Antibody Fv variants against aspartate 1-decarboxylase

The binder covers a surface of aspartate 1-decarboxylase made up of several loops, the strands beside them and part of a helix. Nothing here has been assayed: the structures and all effects on binding are model predictions.

Target sequence: MLRKLLKSKLHRATLTGAELHYEGSLGVDEDLLKAAGLQPNEAVHVWNVNNGSRLQTYVVPAPAGSGAVCLYGSVARKGQAGDVVIIAAFGWMDEEEARVHRPQVVLLGEGNQVKAVR

Starting Fv: VH: EVQLVQSGAEVKKPGASVKVSCKASGYSFLFSVFHWVRQAPGQGLEWIGYIVPLIGKITYRRKFQGRVTMTADTSTSTVYMELSSLRSEDTAVYYCARILPGNYFSWAMDYWGQGTLVTVSS VL: DVQVTQSPSSLSASVGDRVTITCRSSQSLLSYTGNTYLSWYLHKPGKAPQLLIYEVSKRASGVPDRFSGSGSGTDFTLTISSLQPEDFATYYCQQYLNGTLTFGQGTKVEIK

Predicted complex (target, then binder):
Amino acid sequence: MLRKLLKSKLHRATLTGAELHYEGSLGVDEDLLKAAGLQPNEAVHVWNVNNGSRLQTYVVPAPAGSGAVCLYGSVARKGQAGDVVIIAAFGWMDEEEARVHRPQVVLLGEGNQVKAVR
Amino acid sequence: EVQLVQSGAEVKKPGASVKVSCKASGYSFLFSVFHWVRQAPGQGLEWIGYIVPLIGKITYRRKFQGRVTMTADTSTSTVYMELSSLRSEDTAVYYCARILPGNYFSWAMDYWGQGTLVTVSS
Amino acid sequence: DVQVTQSPSSLSASVGDRVTITCRSSQSLLSYTGNTYLSWYLHKPGKAPQLLIYEVSKRASGVPDRFSGSGSGTDFTLTISSLQPEDFATYYCQQYLNGTLTFGQGTKVEIK
Repeated sequence: MLRKLLKSKLHRATLTGAELHYEGSLGVDEDLLKAAGLQPNEAVHVWNVNNGSRLQTYVVPAPAGSGAVCLYGSVARKGQAGDVVIIAAFGWMDEEEARVHRPQVVLLGEGNQVKAVR
Repeated sequence: EVQLVQSGAEVKKPGASVKVSCKASGYSFLFSVFHWVRQAPGQGLEWIGYIVPLIGKITYRRKFQGRVTMTADTSTSTVYMELSSLRSEDTAVYYCARILPGNYFSWAMDYWGQGTLVTVSS
Repeated sequence: DVQVTQSPSSLSASVGDRVTITCRSSQSLLSYTGNTYLSWYLHKPGKAPQLLIYEVSKRASGVPDRFSGSGSGTDFTLTISSLQPEDFATYYCQQYLNGTLTFGQGTKVEIK
């Protein structure tokens, strides 16, 4: 049996932009993708702390060290620069994987820097 | 219209500090990335660092770490670069440059200020 | 720091000539996710630099079709297919990798 479990999340990222007229996605600093074990085109949920909206999209890379977390395309209507979001990825795991799985929670601080990984 | 207007030329003595300003207009200040780049006489372009005002992120090139301070003033839409302990080799034209949010994934500087000449002489 | 070295340091050319400038980095510019942040700028004395090419081969807004970029890994090229009077300037490549940005030393394109 496969179970859908939280794989990882970026906790309390600050949106750096919302750009309607780009191909739809969530642009994320490559350092943050690496910290959360996210691959390009991986599906994520974005939960906006400021306005309560929830959306699903996929991640694309922004240059490492940029601090970028940007909504592109139609999802740009779900937030604005300065909003705080939670970015969560889920994965399907068999019973053995699920038994030992521990989700990776990346806590962000000032400048969208990795503050801690739990 | 996106514009970057820098402060005027400065003449300084060795050991002094200089603070160059760069006023942004034509697009949201907070949502931009600002770089500082210089060119000494007869030399190429040299990157100094960048600031992202919205999230307070600042990165300095290692060569300038400890001598450079970058700040932003949201109320005036102005970024500043201060270079301390000036030497004659710091004589250069200093540029600010801007990346708009839609270009974060390119990290290319598409808008530049007019430049500020800083001369360091005895 | 990643270094980029341009070749040639200068060249003389006539209007209508095809001009090729190379940029070589000290290490691969391929990012963690397979992207390459390599840009080209034009710079004339007394003026601000002007972005020509970003992400190796993408032309910036308003840049004429005669400018093209190519390359991968450590080796990159800017090509001007038919040099115009306004193209006599110094050209710089610029890399960005892992929070560090560097420029090449420049290539001066002079009228013959």

Binder residues carry H: (heavy chain) or L: (light chain), and target residues have no prefix. Numbering is sequential along each chain and follows no antibody scheme. Each mutant is built on, and compared with, the best design so far.

1. L:Y32N/L:T33R is predicted to render the binder far less potent at binding the target. In the starting CDR-L1, both residues hydrogen-bond to E30, with L:Y32 lying against K34 and L:T33 against P40 and P61. The mutant cannot be placed reliably; arginine may fit poorly beside the prolines, but the swaps are not tested separately.

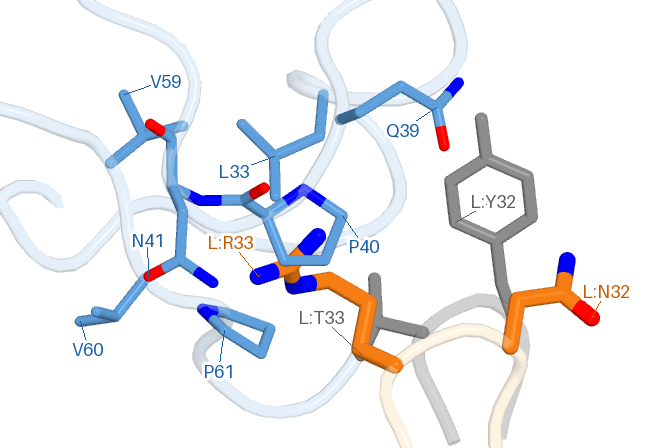
L:Y32N/L:T33R overlaid on the earlier pose near L33, P40 and P61, with old side chains gray, new ones orange and target residues blue. Here and below, any dashes link polar atoms that lie close in one sampled model; only those that persist from model to model count as bonds in the text.

2. In silico, the H:Y50N/L:S31K variant's affinity declines relative to the starting design. H:Y50 normally hydrogen-bonds to the G65 backbone, and L:S31 to E30. The new binding mode is uncertain, though asparagine may be too short for the first bond, or lysine too long for the second despite its complementary charge.

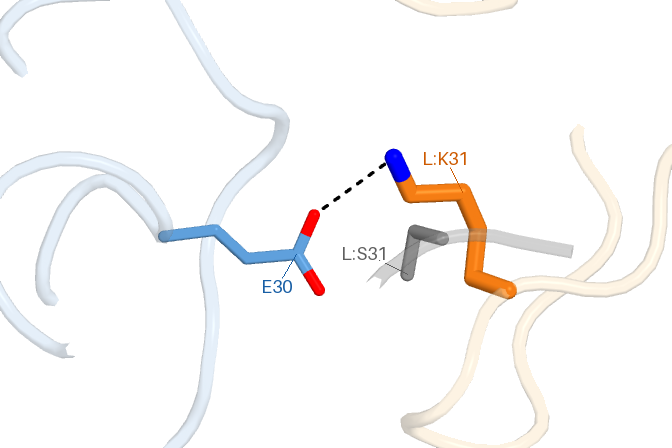
L:S31K beside E30.

3. The next mutant carries H:P101S; predicted target binding is diminished. The proline, in CDR-H3, rests against E19. There is no dependable structure for the serine version, but proline restricts the backbone and may help hold this loop in shape.

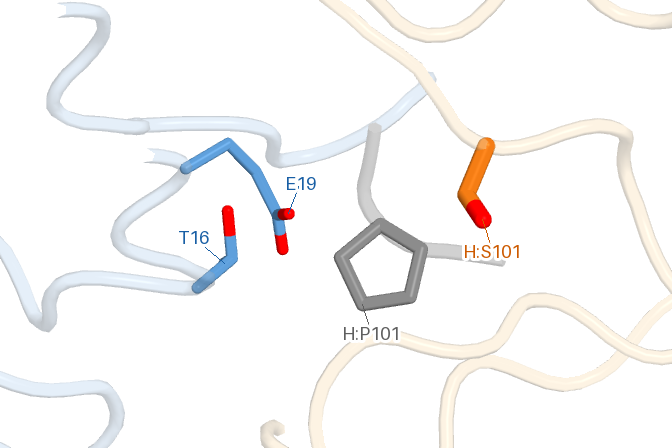
H:P101S overlaid on the earlier pose, with T16 and E19.

4. All told, the L:S31N/L:Y96Q variant is expected to bind the target more weakly. It replaces the serine bonded to E30 and a CDR-L3 tyrosine that meets P63 and bonds to the A64 backbone. Its pose is too uncertain to show which swap matters, and the starting design remains the best so far.

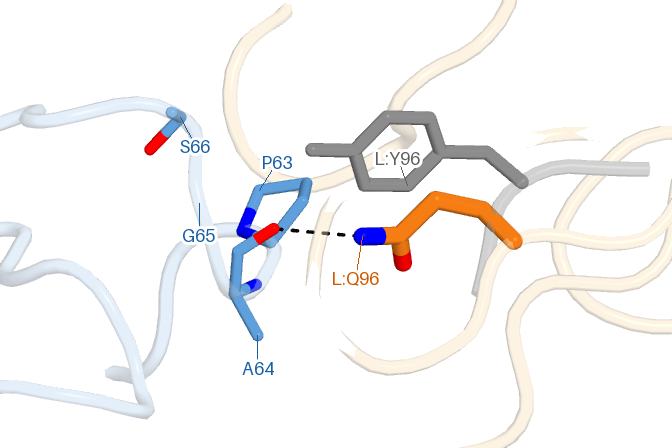
L:Y96Q beside P63, A64, G65 and S66.

5. L:T33Y/L:N98K is predicted to render the binder far more potent at binding the target. L:Y33 gives up threonine's hydrogen bond to E30 but still covers E30, P40 and P61, and now reaches target L33 and bonds to the backbones of K34 and L38. Elsewhere, L:N35 gains a bond to E30 and H:F105 meets P61 and A62, while H:Y104 leaves A68. Position L:98 only grazes A64 before and after. The contacts suggest that tyrosine's ring and hydroxyl suit this patch, although the two swaps' shares are unknown. Both are carried forward.

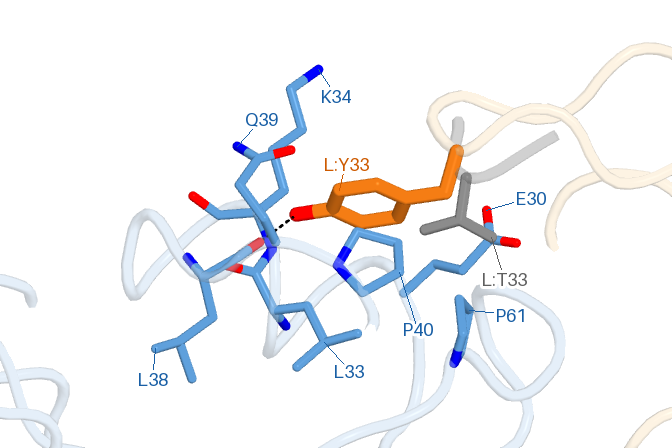
L:T33Y among E30, L33, K34, L38, P40 and P61.

6. In silico, the H:L54Y/L:Y96H variant's affinity falls below that of the best design so far. In CDR-H2, H:L54 touches T16, A81 and G82, whereas tyrosine keeps only G82, and neighbouring H:I55 loses G67. L:H96 stays against P63 but lacks the bond to A64. The ring at H:54 may be too bulky, though either swap could contribute.

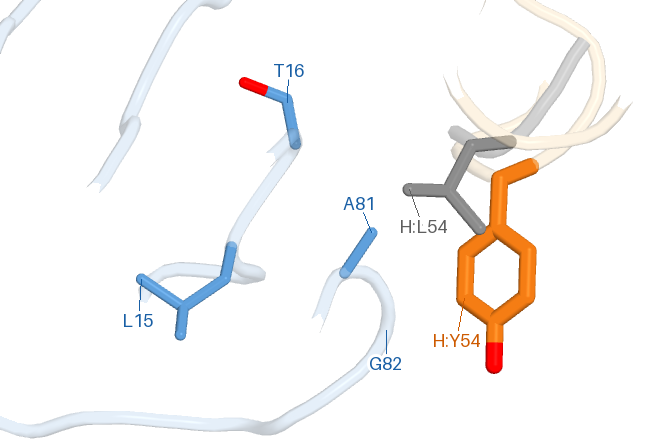
H:L54Y beside L15, T16, A81 and G82.

7. This mutant carries H:L54V; predicted target binding is enhanced. Valine keeps T16 and A81 while letting go of G82. In CDR-H1, H:L30 now reaches A81 and H:F31 reaches G17 and A18, although H:P101 in CDR-H3 leaves E19. A smaller hydrophobic side chain plausibly lets the heavy chain settle closer. The swap is kept.

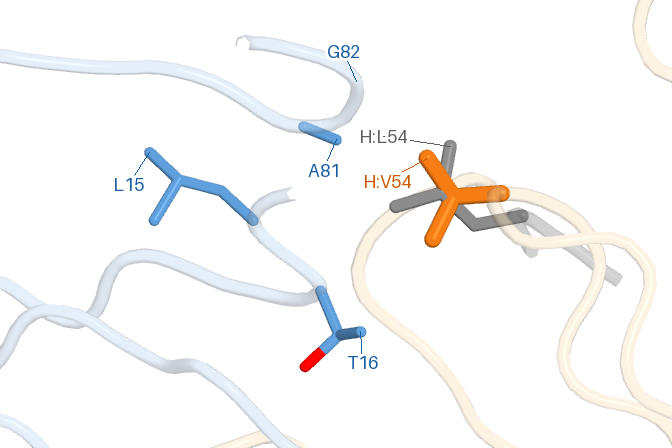
H:L54V beside L15, T16, A81 and G82.

8. All told, the H:I55F/H:P101N variant is computed to bind the target far more weakly. Phenylalanine retains isoleucine's contacts with T14, T16 and G111, but loses G67, N112 and the backbone-to-backbone bond with G111. H:P101, which by now sits against C70 and bonds through its backbone to Y72, becomes an asparagine that just brushes E19. CDR-H1 also loses contacts. Either swap may displace a backbone from its bonding position.

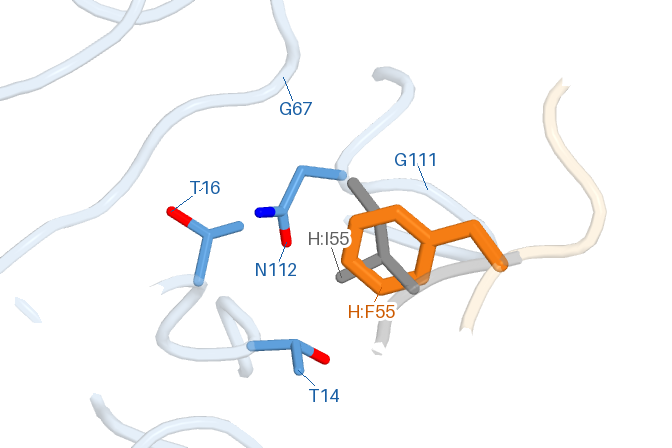
H:I55F among T14, T16, G67, G111 and N112.

9. H:W107M/L:Y33G renders the binder less potent at binding the target in the model. In CDR-H3, methionine keeps tryptophan's contact with P63 but not with S66. Glycine offers only a backbone bond to E30 in place of tyrosine's broad packing and hydrogen bonds. Reduced coverage at either site could explain the decline.

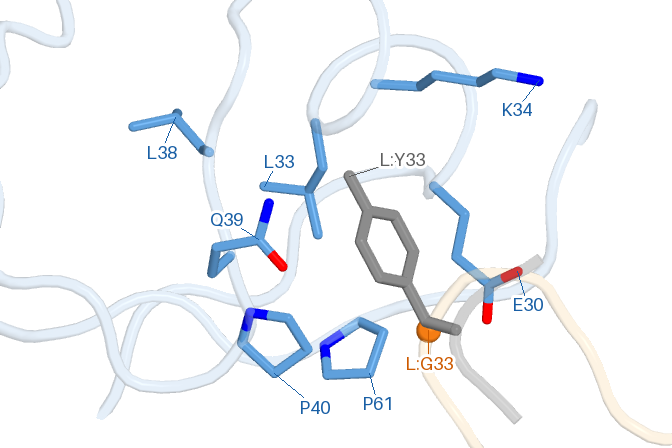
L:Y33G among E30, L33, K34, L38, P40 and P61.

10. In silico, the H:F105N variant's affinity is on par with the best design so far. The CDR-H3 phenylalanine lies across Y22, G27, V60, P61, A62 and Y72, all of which asparagine merely skims, and L:Y33 loses P61 as well. The contacts do not explain why this is tolerated. The swap is not kept.

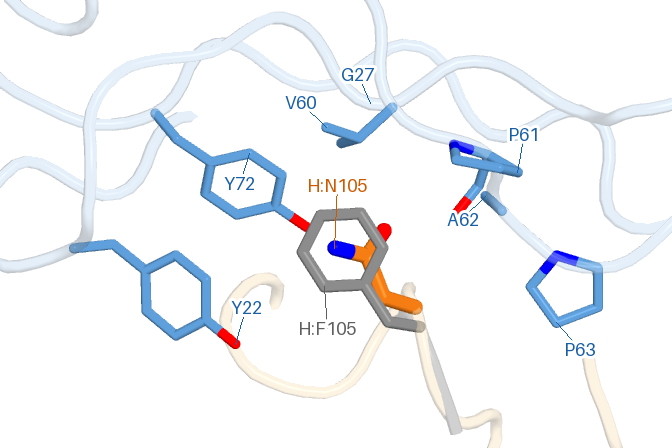
H:F105N among Y22, G27, V60, P61, A62 and Y72.

11. This mutant carries H:K57E; modelled target binding is diminished. The CDR-H2 lysine bonds to the G65 backbone and leans on S66. Glutamate does neither, making only glancing contact with G111 and Q113. H:I55 loses N112, while L:K98 moves onto A64. A likely reason for the decline is that glutamate cannot donate a hydrogen bond to a backbone carbonyl.

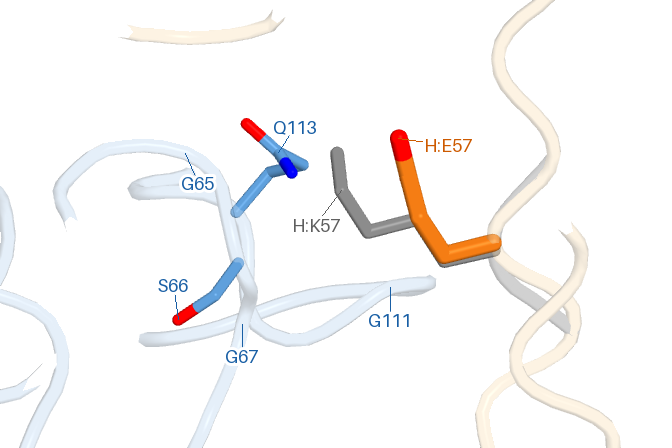
H:K57E near G65, S66, G111 and Q113.

12. All told, the H:G102P/H:W107F variant is predicted to bind the target more weakly. Proline presses against Y22, which glycine hardly reaches, and phenylalanine retains both P63 and S66. L:K98 gains A64, but H:L30 loses A81 and H:F31 loses Q80. The local contacts give no clear cause; a change in the shape of CDR-H3 is one possibility.

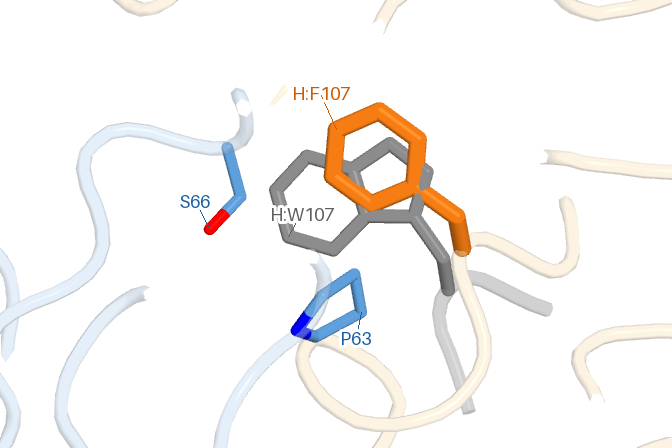
H:W107F beside P63 and S66.

13. H:Y104W is expected to render the binder less potent at binding the target. This CDR-H3 tyrosine touches T16 and C70 and hydrogen-bonds to the T16 backbone. Tryptophan adds S66 and A68 but forfeits that bond, and H:F105 loses G27. The extra surface apparently does not make up for a well-placed hydroxyl.

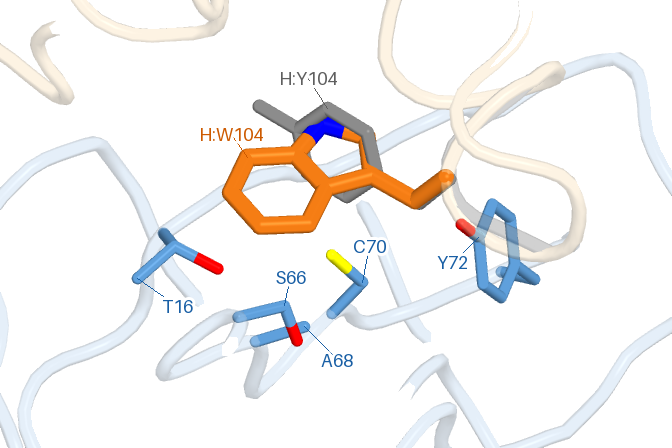
H:Y104W among T16, S66, A68, C70 and Y72.

14. In silico, the L:Y33R variant's affinity drops far below that of the best design so far. Arginine replaces the ring that covers E30, target L33, P40 and P61, and no trustworthy pose results. As mutant 1 also suggests, a long, charged side chain seems ill suited to this largely nonpolar patch, even with E30 nearby.

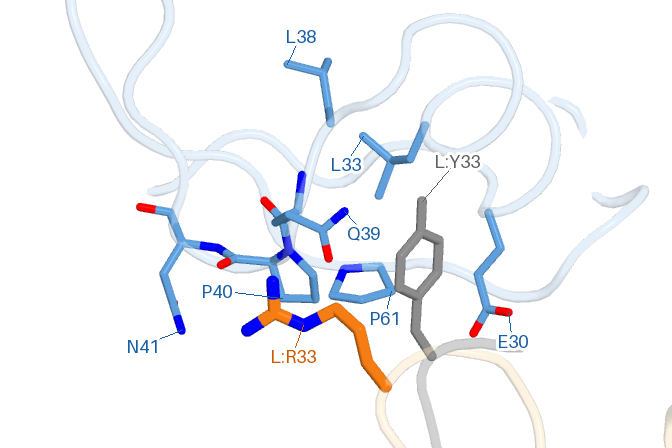
L:Y33R overlaid on the earlier pose, with E30, L33, L38, P40 and P61.

15. This mutant carries H:F31S; predicted target binding is enhanced. The CDR-H1 phenylalanine contacts T16, G17, A18, Q80 and A81, while serine scarcely meets the target. H:L30 loses A81, and H:P101 gains packing against Y72. The contacts do not readily explain the gain, though removing a bulky ring may let the other loops seat better. The swap is kept.

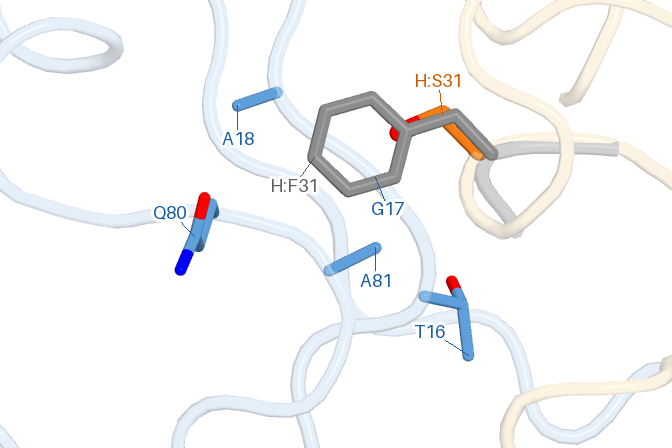
H:F31S near T16, G17, A18, Q80 and A81.

16. All told, the L:Y96S variant is predicted to bind the target about as well as the best design so far. Tyrosine touches P63 and bonds to the A64 and S66 backbones, whereas serine makes no lasting contact. L:Y32 and L:N35 also lose their bonds to E30. Why these losses cost so little is unclear, and the swap is not kept.

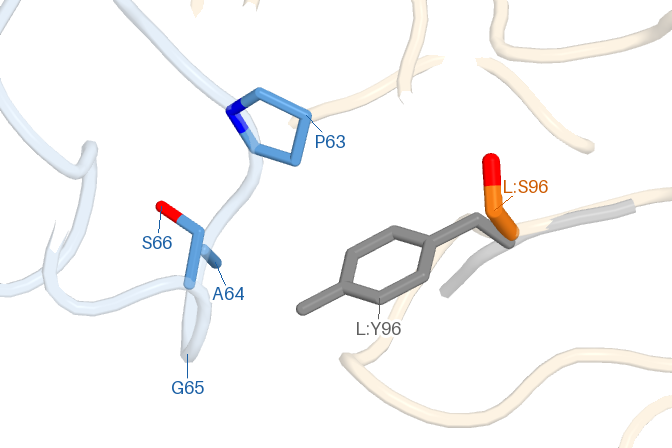
L:Y96S beside P63, A64, G65 and S66.

The best design overall is mutant 15, which combines H:F31S/H:L54V/L:T33Y/L:N98K and is predicted to bind far more strongly than the start. Its interface is modelled with confidence and includes a hydrogen bond from H:Y27 to E19 and a salt bridge from L:K98 to D31, so that lysine may contribute more than its first contacts suggest.

Final Fv: VH: EVQLVQSGAEVKKPGASVKVSCKASGYSFLSSVFHWVRQAPGQGLEWIGYIVPVIGKITYRRKFQGRVTMTADTSTSTVYMELSSLRSEDTAVYYCARILPGNYFSWAMDYWGQGTLVTVSS VL: DVQVTQSPSSLSASVGDRVTITCRSSQSLLSYYGNTYLSWYLHKPGKAPQLLIYEVSKRASGVPDRFSGSGSGTDFTLTISSLQPEDFATYYCQQYLKGTLTFGQGTKVEIK

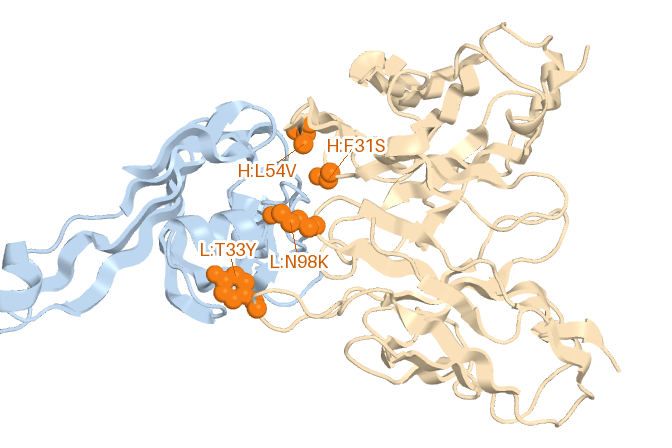
The whole final complex, with the target pale blue, the binder pale orange and side chains that differ from the start as orange spheres.

On the light chain, the predictions favor tyrosine at L:33, with its ring against target L33, P40 and P61 and its hydroxyl within reach of the K34 and L38 backbones. Around it, L:S31, L:Y32, L:N35 and L:Y37 supply hydrogen bonds to E30. On the heavy chain, they favor side chains that bond to the target's backbone, namely lysine at H:57 for G65 and tyrosine at H:104 for T16, along with proline at H:101. Near T16 and A81, smaller residues do better: valine at H:54 and serine at H:31. H:Y50, H:I55 and H:W107 also look worth keeping, although the evidence comes only from paired swaps.

The clearest things to avoid are arginine at L:33, glutamate at H:57, serine at H:101 and tryptophan at H:104; aromatic rings at H:54 and H:55 are also suspect. Extensive contact alone is a poor guide, since H:F105 and L:Y96 can each be replaced by a small polar residue with little predicted change.